The binding site on this YbjN domain-containing protein from Roseofilum posed a problem of mixed chemistry. Aromatic and aliphatic side chains lay among arginines on the target's strands, beside a loop with exposed backbone groups and a partly hydrophobic helix. A partner had to cover the nonpolar surface while leaving nearby charges and peptide groups either paired or hydrated.

Target sequence: MRQFEEWTEEENERSLESVVREFFHEDDWEFIQLKPGLLQLAFQGDNGRWRCYARIHEADKQFIFYSICPVAVEEEYRGLMAEFLTKANYGMILGNFELDFTDGEIRYKTSIDVENDRLSLALVRALVYANVTIVDRYLPGIVSVLEGSPVSDAIERVE

Starting minibinder, 65 residues: QEYDKVISEEDKEVTEEEFKKILSAILSGEIPDNVTIMLIRRPNPDGSFSYRVKIKRYEMDLNPR

Folding the sequences together gives this model.
Amino acid sequence: MRQFEEWTEEENERSLESVVREFFHEDDWEFIQLKPGLLQLAFQGDNGRWRCYARIHEADKQFIFYSICPVAVEEEYRGLMAEFLTKANYGMILGNFELDFTDGEIRYKTSIDVENDRLSLALVRALVYANVTIVDRYLPGIVSVLEGSPVSDAIERVE
Amino acid sequence: QEYDKVISEEDKEVTEEEFKKILSAILSGEIPDNVTIMLIRRPNPDGSFSYRVKIKRYEMDLNPR
Repeated sequence: MRQFEEWTEEENERSLESVVREFFHEDDWEFIQLKPGLLQLAFQGDNGRWRCYARIHEADKQFIFYSICPVAVEEEYRGLMAEFLTKANYGMILGNFELDFTDGEIRYKTSIDVENDRLSLALVRALVYANVTIVDRYLPGIVSVLEGSPVSDAIERVE
Repeated sequence: QEYDKVISEEDKEVTEEEFKKILSAILSGEIPDNVTIMLIRRPNPDGSFSYRVKIKRYEMDLNPR
């Protein structure tokens, strides 16, 4: 048998964080380690640039990726924005928008639980790029709701 | 729940022109990576609008501008 048996054992015992960091490095993302299990990044889309977070829960074998919408929703518009985001969410394959009603933060969350398995670079790539692609597509709609467009018009604009 | 540390919050009244410039900056990716912006547009009794901006700034900035 080859050296791969030892390498394979070390690979199978890799922390989720080490795989996630490798992915971002190989894909040329700049990032900062805020603390164990939390990376801060940014993504430049066609329709904006926004802060991202990669959160890793090693004990639970969970990887979560967040895109943070650069614009928060003032209280008076949170109901309309919830309608827009709920309509956008219907039919999403990977992840969903979330709205925090206490501070108006919009985020998109993709996540995976790999209990009794491993996190691959391909899985990280899929979760990260599905996330930022949706945010880039919908950001103009989010802004149009805040400008006073009817929710139906905002949806039509981005779908 | 909390991603990183908020180091300041700014809340100011702005003109319609300033409001539109900030909106444009958001969509063109020209705002700092360590801020989240709340845009507020309120009708006045006379039918005009008032504009406010709230800026929440976080400690880290990947690409200072």

All structures and outcomes here were computed rather than measured, so every effect on binding should be read as a prediction.

In the starting complex, the binder's N-terminal loop lay across the target's strands near Y53, and its first helix reached target V71 and V143. Its second strand made backbone hydrogen bonds to target P70 and A72, while its C-terminal loop rested near target I32. Each variant made one substitution in the running best, initially the starting design, and was compared with it.

## Variant 1: D4Y

Tyrosine replaced binder D4, an N-terminal loop residue that touched target L34 and formed a hydrogen bond with target Y53. Computed binding went down. The new ring still lay against Y53, but the hydrogen bond and the L34 contact were gone, and binder Y3 lost touch with target Y53 and I68. The larger side chain probably unsettled the loop, and the substitution was dropped.

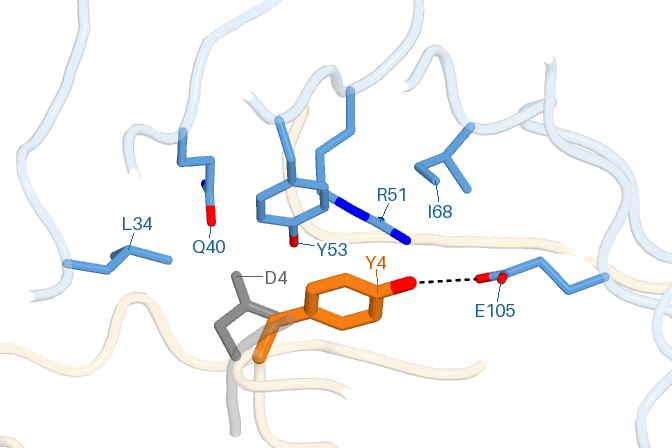
D4Y near target L34, Y53 and I68, with the old side chain in gray, the new one in orange and target residues in blue. In every panel, a dashed line is a polar contact in that particular model; some don't hold up in repeat predictions, and the text doesn't count them.

## Variant 2: R41A

Binder R41, on the second strand, only grazed target E74, Y77 and E147. Shortening it to alanine was predicted to be harmless. A41 kept a faint contact with E74, while contacts elsewhere were both gained and lost. Proximity to glutamates had apparently made the arginine worth little. The running best was unchanged.

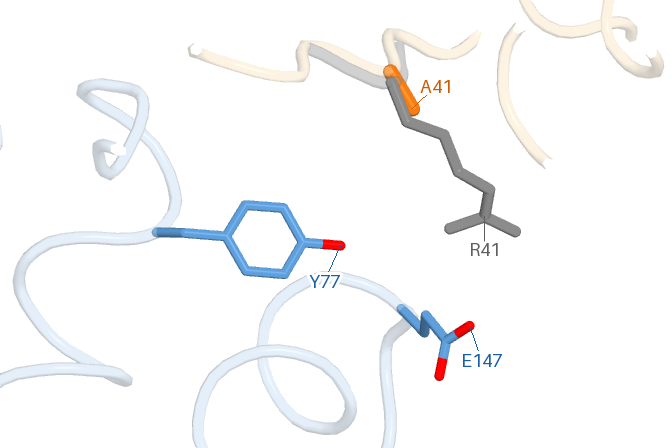
R41A with target Y77 and E147.

## Variant 3: L62Y

In the binder's C-terminal loop, L62 nestled among target F31, I32, L41 and A42. With tyrosine in its place, computed binding stayed about level. The ring lay against target L34 instead, which binder D4 and M60 no longer touched. One set of contacts seemed to have been traded for another of similar value, and leucine was retained.

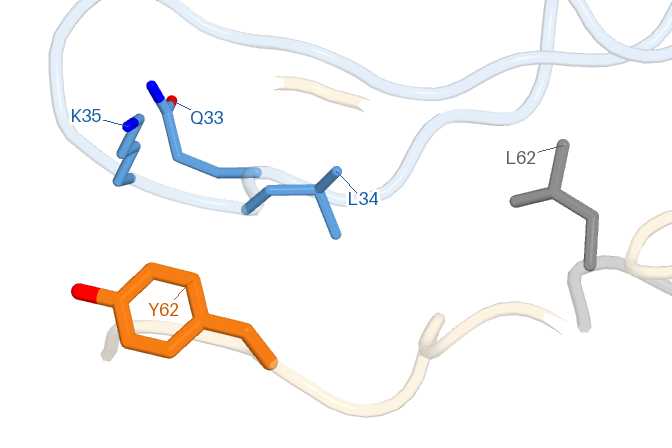
L62Y near target Q33, L34 and K35, with the old binder laid onto the new pose.

## Variant 4: D4F

Phenylalanine was substituted for binder D4, the aspartate that touched target L34 and hydrogen-bonded to target Y53. The change was predicted to be harmful. F4 contacted target L34, Q40 and Y53, but could not make that hydrogen bond, and the bonds from binder E2 to target R55 and from binder Y3 to target E105 also disappeared. Both aromatic replacements thus suggested that a small polar residue suited this position better. Aspartate stayed.

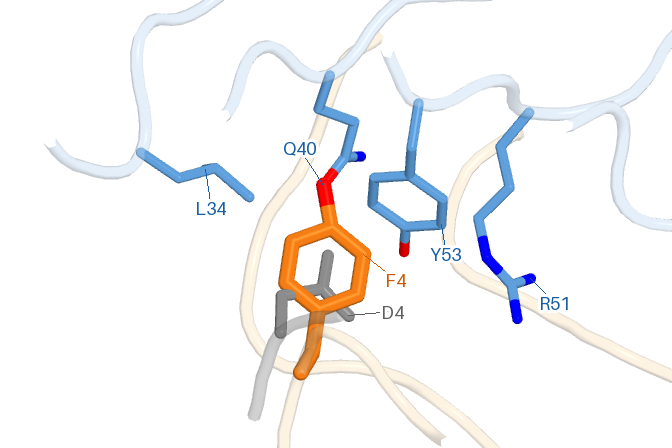
D4F with target L34, Q40, R51 and Y53.

## Variant 5: Q1F

The binder's first residue, Q1, had no lasting contact with the target. When it became phenylalanine, computed binding went up. F1 settled against target Y53, Y66 and I68, and its backbone formed a hydrogen bond with target E105. Binder Y3 gave up Y53 and I68 and engaged target K35 and L38. The likely benefit was that one ring now covered the aromatic and aliphatic patch while the other reached additional surface. This variant became the running best.

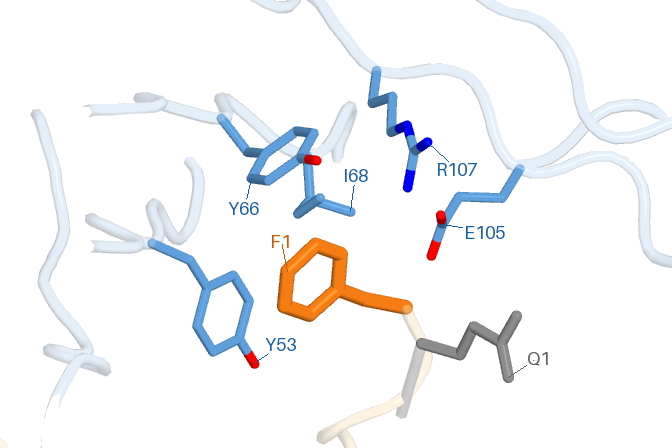
Q1F near target Y53, Y66, I68 and E105, with the old binder laid onto the new pose.

## Variant 6: I26E

Binder I26, in the first helix, rested against target V71 and was changed to glutamate. Computed binding went down sharply. E26 still reached V71 and also touched target P70, while binder T36 lost its contact with target A72. Holding a carboxylate against nonpolar side chains probably stripped it of water without supplying a compensating partner. The substitution was rejected.

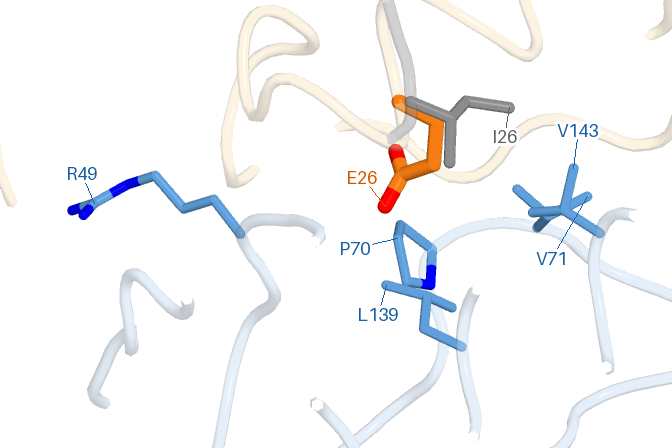
I26E with target R49, P70, V71, L139 and V143.

## Variant 7: L23V

Valine replaced binder L23, which projected from the first helix onto V143 and E147 of a target helix. The substitution was predicted to be helpful. V23 kept both partners, and new contacts appeared elsewhere: binder L39 with target L146, binder D33 with target W50, and binder M60 with target A42. A side chain branched at the beta carbon may have let the binder seat itself better, although the local contacts did not reveal how. L23V joined Q1F in the running best.

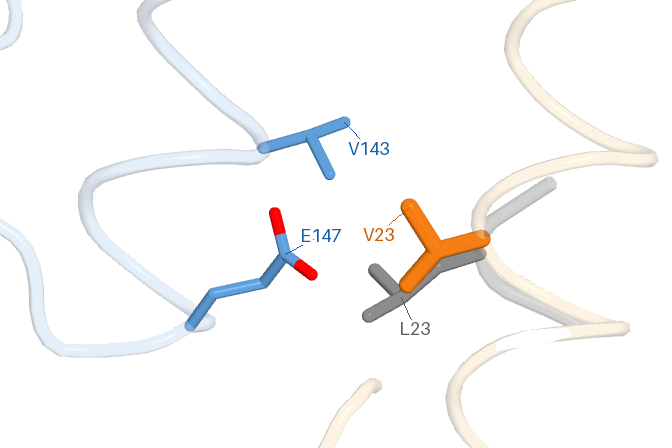
L23V beside target V143 and E147.

## Variant 8: V23I

Binder V23, lying against target V143 and E147, was lengthened to isoleucine. Computed binding hardly moved. I23 met the same target residues, so there appeared to be room for an extra carbon. Since isoleucine shares leucine's size but valine's branching, shape was a likelier explanation than volume for the preceding gain. Valine was carried forward.

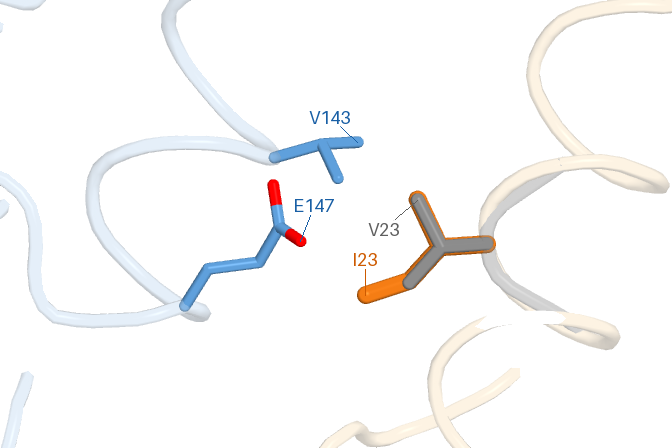
V23I beside target V143 and E147.

## Variant 9: T36Y

On the binder's second strand, T36 hydrogen-bonded to target R51 and touched target A72. Exchanging it for tyrosine was predicted to be neutral. Y36 covered target P70 and A72 without the hydrogen bond, while R51 paired with binder D33 and the backbone of binder M60. These replacements may have offset what was lost. The running best kept threonine.

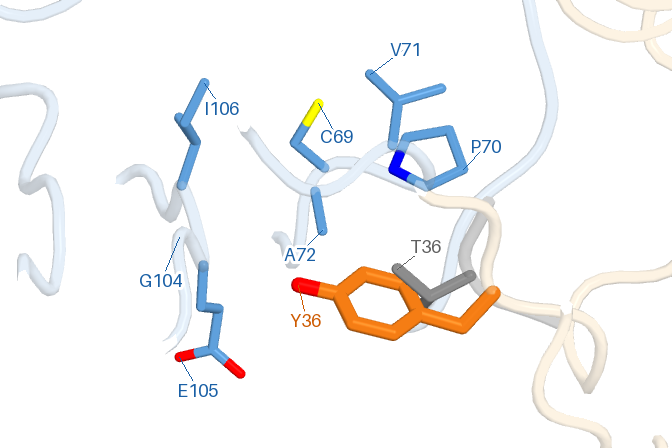
T36Y near target P70, V71, A72 and E105.

## Variant 10: Y3D

Aspartate took the place of binder Y3, whose ring lay along target K35 and L38. No appreciable change in computed binding followed. D3 still touched L38 and formed salt bridges with target K35 and R55. With these basic groups nearby, charge pairing could plausibly stand in for aromatic surface. The substitution was not adopted.

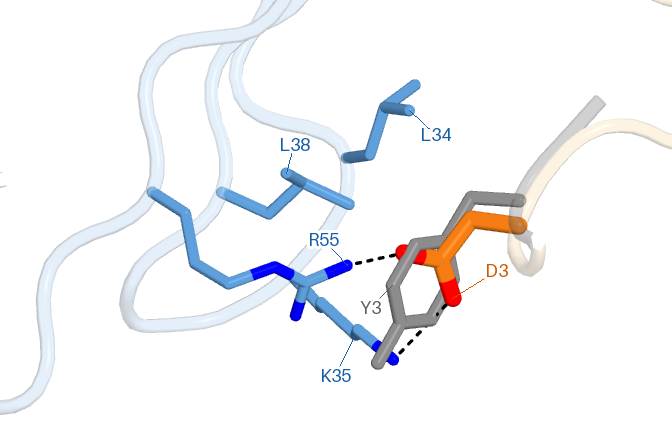
Y3D with target L34, K35, L38 and R55.

## Variant 11: R42S

Binder R42, on the second strand, formed a salt bridge with target E74. Its replacement by serine was predicted to be harmless. S42 made no persistent target contact, implying that the bridge had contributed little, as is common for ion pairs that compete with water. Arginine remained in the running best.

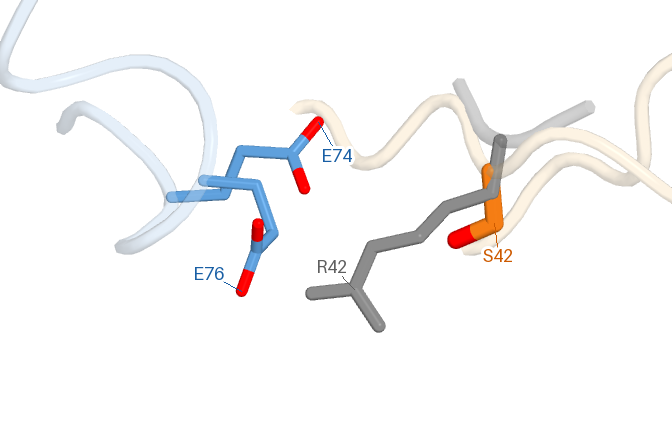
R42S with target E74 and E76.

## Variant 12: L39I

Binder L39 extended from the second strand to target L146 and was changed to its isomer, isoleucine. Computed binding held steady. I39 kept the L146 contact and also reached target V71. Either branching pattern seemed adequate for this nonpolar surface, and leucine was left in place.

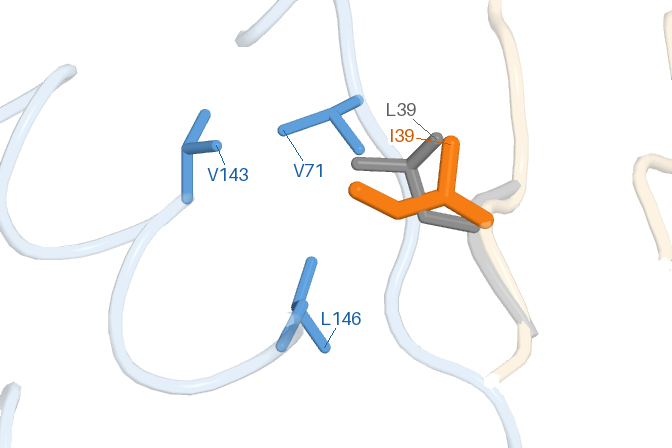
L39I with target V71, V143 and L146.

## Variant 13: M60F

Phenylalanine replaced binder M60, a C-terminal loop residue touching target Q40, A42 and R51. The predicted effect on binding was negligible. F60 retained Q40 and R51 but lost A42, and contacts shifted in both directions elsewhere. The rigid ring apparently served about as well as the flexible thioether. Methionine was kept.

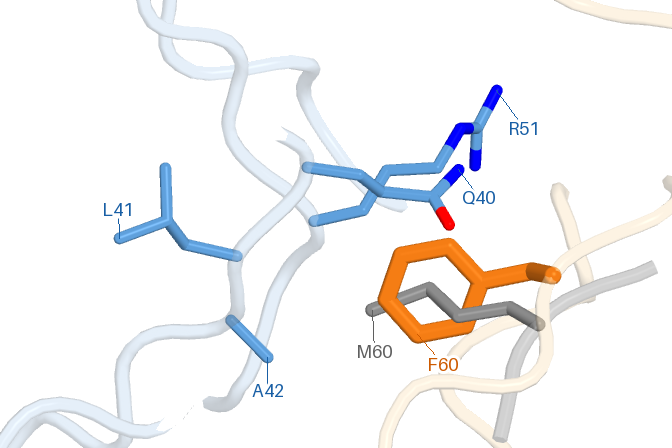
M60F near target Q40, L41, A42 and R51.

## Variant 14: I31E

Binder I31, in the loop after the first helix, made only glancing contact with target R49. Glutamate at this position was predicted to be harmless. E31 stayed at the fringe of R49 and formed no salt bridge. Unlike the glutamate at binder position 26, it could probably remain hydrated. The running best stood.

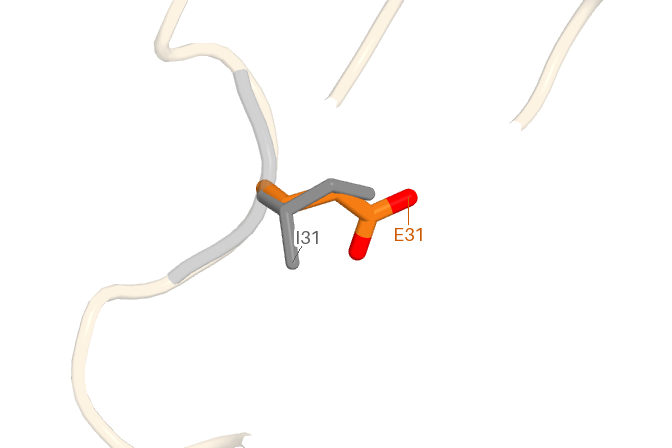
I31E, with no target residue close enough to be drawn.

## Variant 15: D61N

Binder D61, which brushed target I32 from the C-terminal loop, was converted to its uncharged amide, asparagine. Computed binding remained much the same. N61 had no stable partner on the target, consistent with a position where charge mattered little. The substitution was not carried forward.

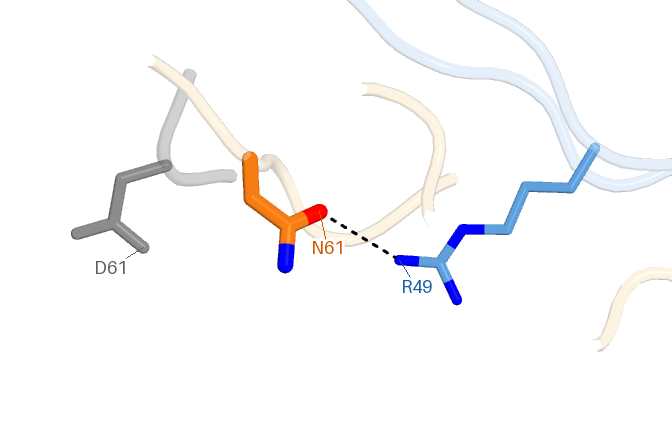
D61N with target R49.

## Variant 16: P32Q

Glutamine replaced binder P32, a loop residue just within reach of target R49. This left computed binding essentially unchanged. Q32 was equally marginal to R49, so neither proline's rigidity nor glutamine's capacity for hydrogen bonding appeared decisive. Proline stayed.

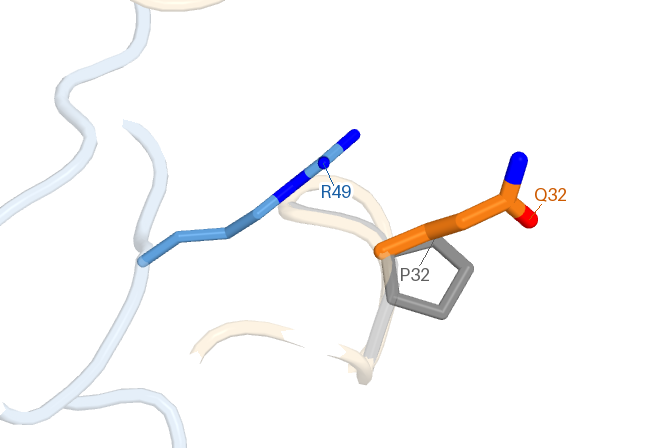
P32Q with target R49.

## Variant 17: D33A

Binder D33, in the same loop, formed a salt bridge with target R49 and also touched target A42 and W50. It was trimmed to alanine, and computed binding went up. A33 lost the bridge and the A42 contact, stayed against R49 and W50, and gained a backbone-to-backbone hydrogen bond with target R51. The small side chain probably let the main chain approach the target strand while avoiding the cost of dehydrating a carboxylate. D33A entered the running best.

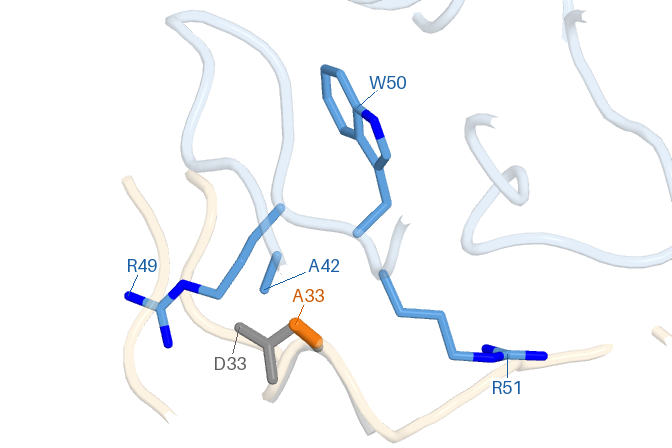
D33A with target A42, R49, W50 and R51.

## Variant 18: Y3W

In the running best, binder Y3 lay against target K35, L38 and R55, with hydrogen bonds to K35 and R55. Enlarging it to tryptophan was predicted to be harmless. W3 kept the same neighbors without the hydrogen bonds. Either those bonds were worth little or the broader ring made up for them. Tyrosine was retained.

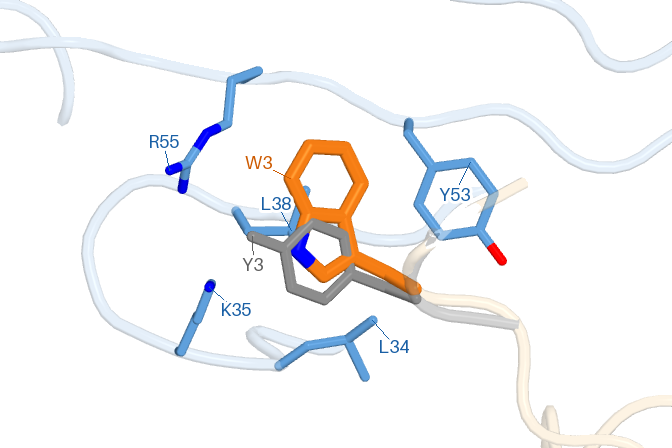
Y3W near target K35, L38 and R55.

## Variant 19: N63R

Arginine replaced binder N63, a C-terminal loop residue that hydrogen-bonded to target E30 through both side chain and backbone. Computed binding went neither clearly up nor down. R63 kept the backbone bond, lost the side-chain bond, and reached target D28 with a salt bridge and a hydrogen bond to its backbone. This looked like an even exchange of polar partners, and the running best did not change.

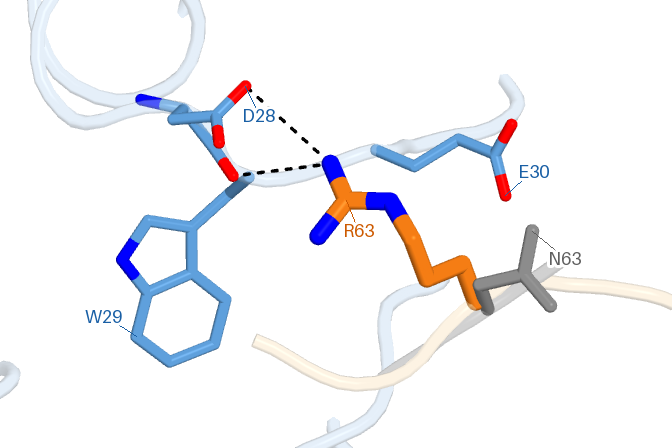
N63R with target D28, W29 and E30.

## The resulting design

The overall best was variant 17, which combined Q1F, L23V and D33A. Its computed binding was far above that of the starting design, and its interface was predicted with confidence.

Final sequence: FEYDKVISEEDKEVTEEEFKKIVSAILSGEIPANVTIMLIRRPNPDGSFSYRVKIKRYEMDLNPR

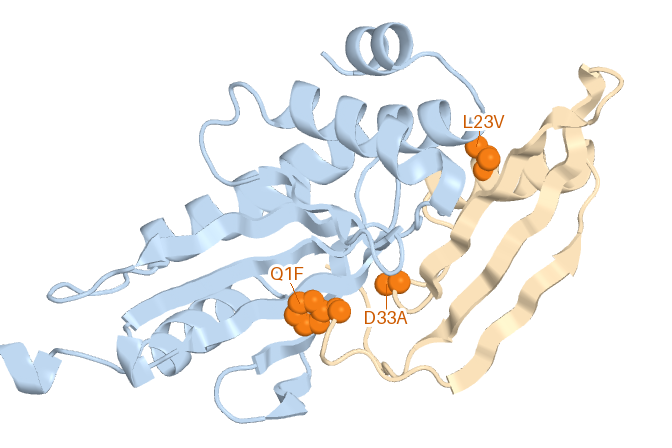
The whole final complex, with the target in pale blue, the binder in pale orange and the side chains changed by Q1F, L23V and D33A as orange spheres.

## What the predictions favored

On the target's strands, the predictions favored an aromatic ring at binder position 1, against target Y53, Y66 and I68, and a small polar residue at binder position 4, hydrogen-bonded to Y53. In the binder's helix, they favored valine or isoleucine over leucine at position 23, facing target V143, and a nonpolar residue at position 26, facing target V71. At binder position 33, alanine with a backbone bond to target R51 was preferred to a salt-bridging aspartate.

The modeled interface also included the backbone pairing of binder I37 with target P70 and A72, binder L27 against the target helix, and binder P64 and R65 along target A42 to Q44, although no substitution tested these. Binder position 3 accepted tyrosine, tryptophan or aspartate, and the replacements tried at 31, 32, 36, 39, 41, 42 and 60 to 63 made little predicted difference.

The predictions argued against bulky rings at binder position 4 and, most strongly, against a negative charge at position 26. New salt bridges at binder positions 3 and 63 brought no computed gain. What the models appeared to reward was well-shaped nonpolar contact and room for the two backbones to pair.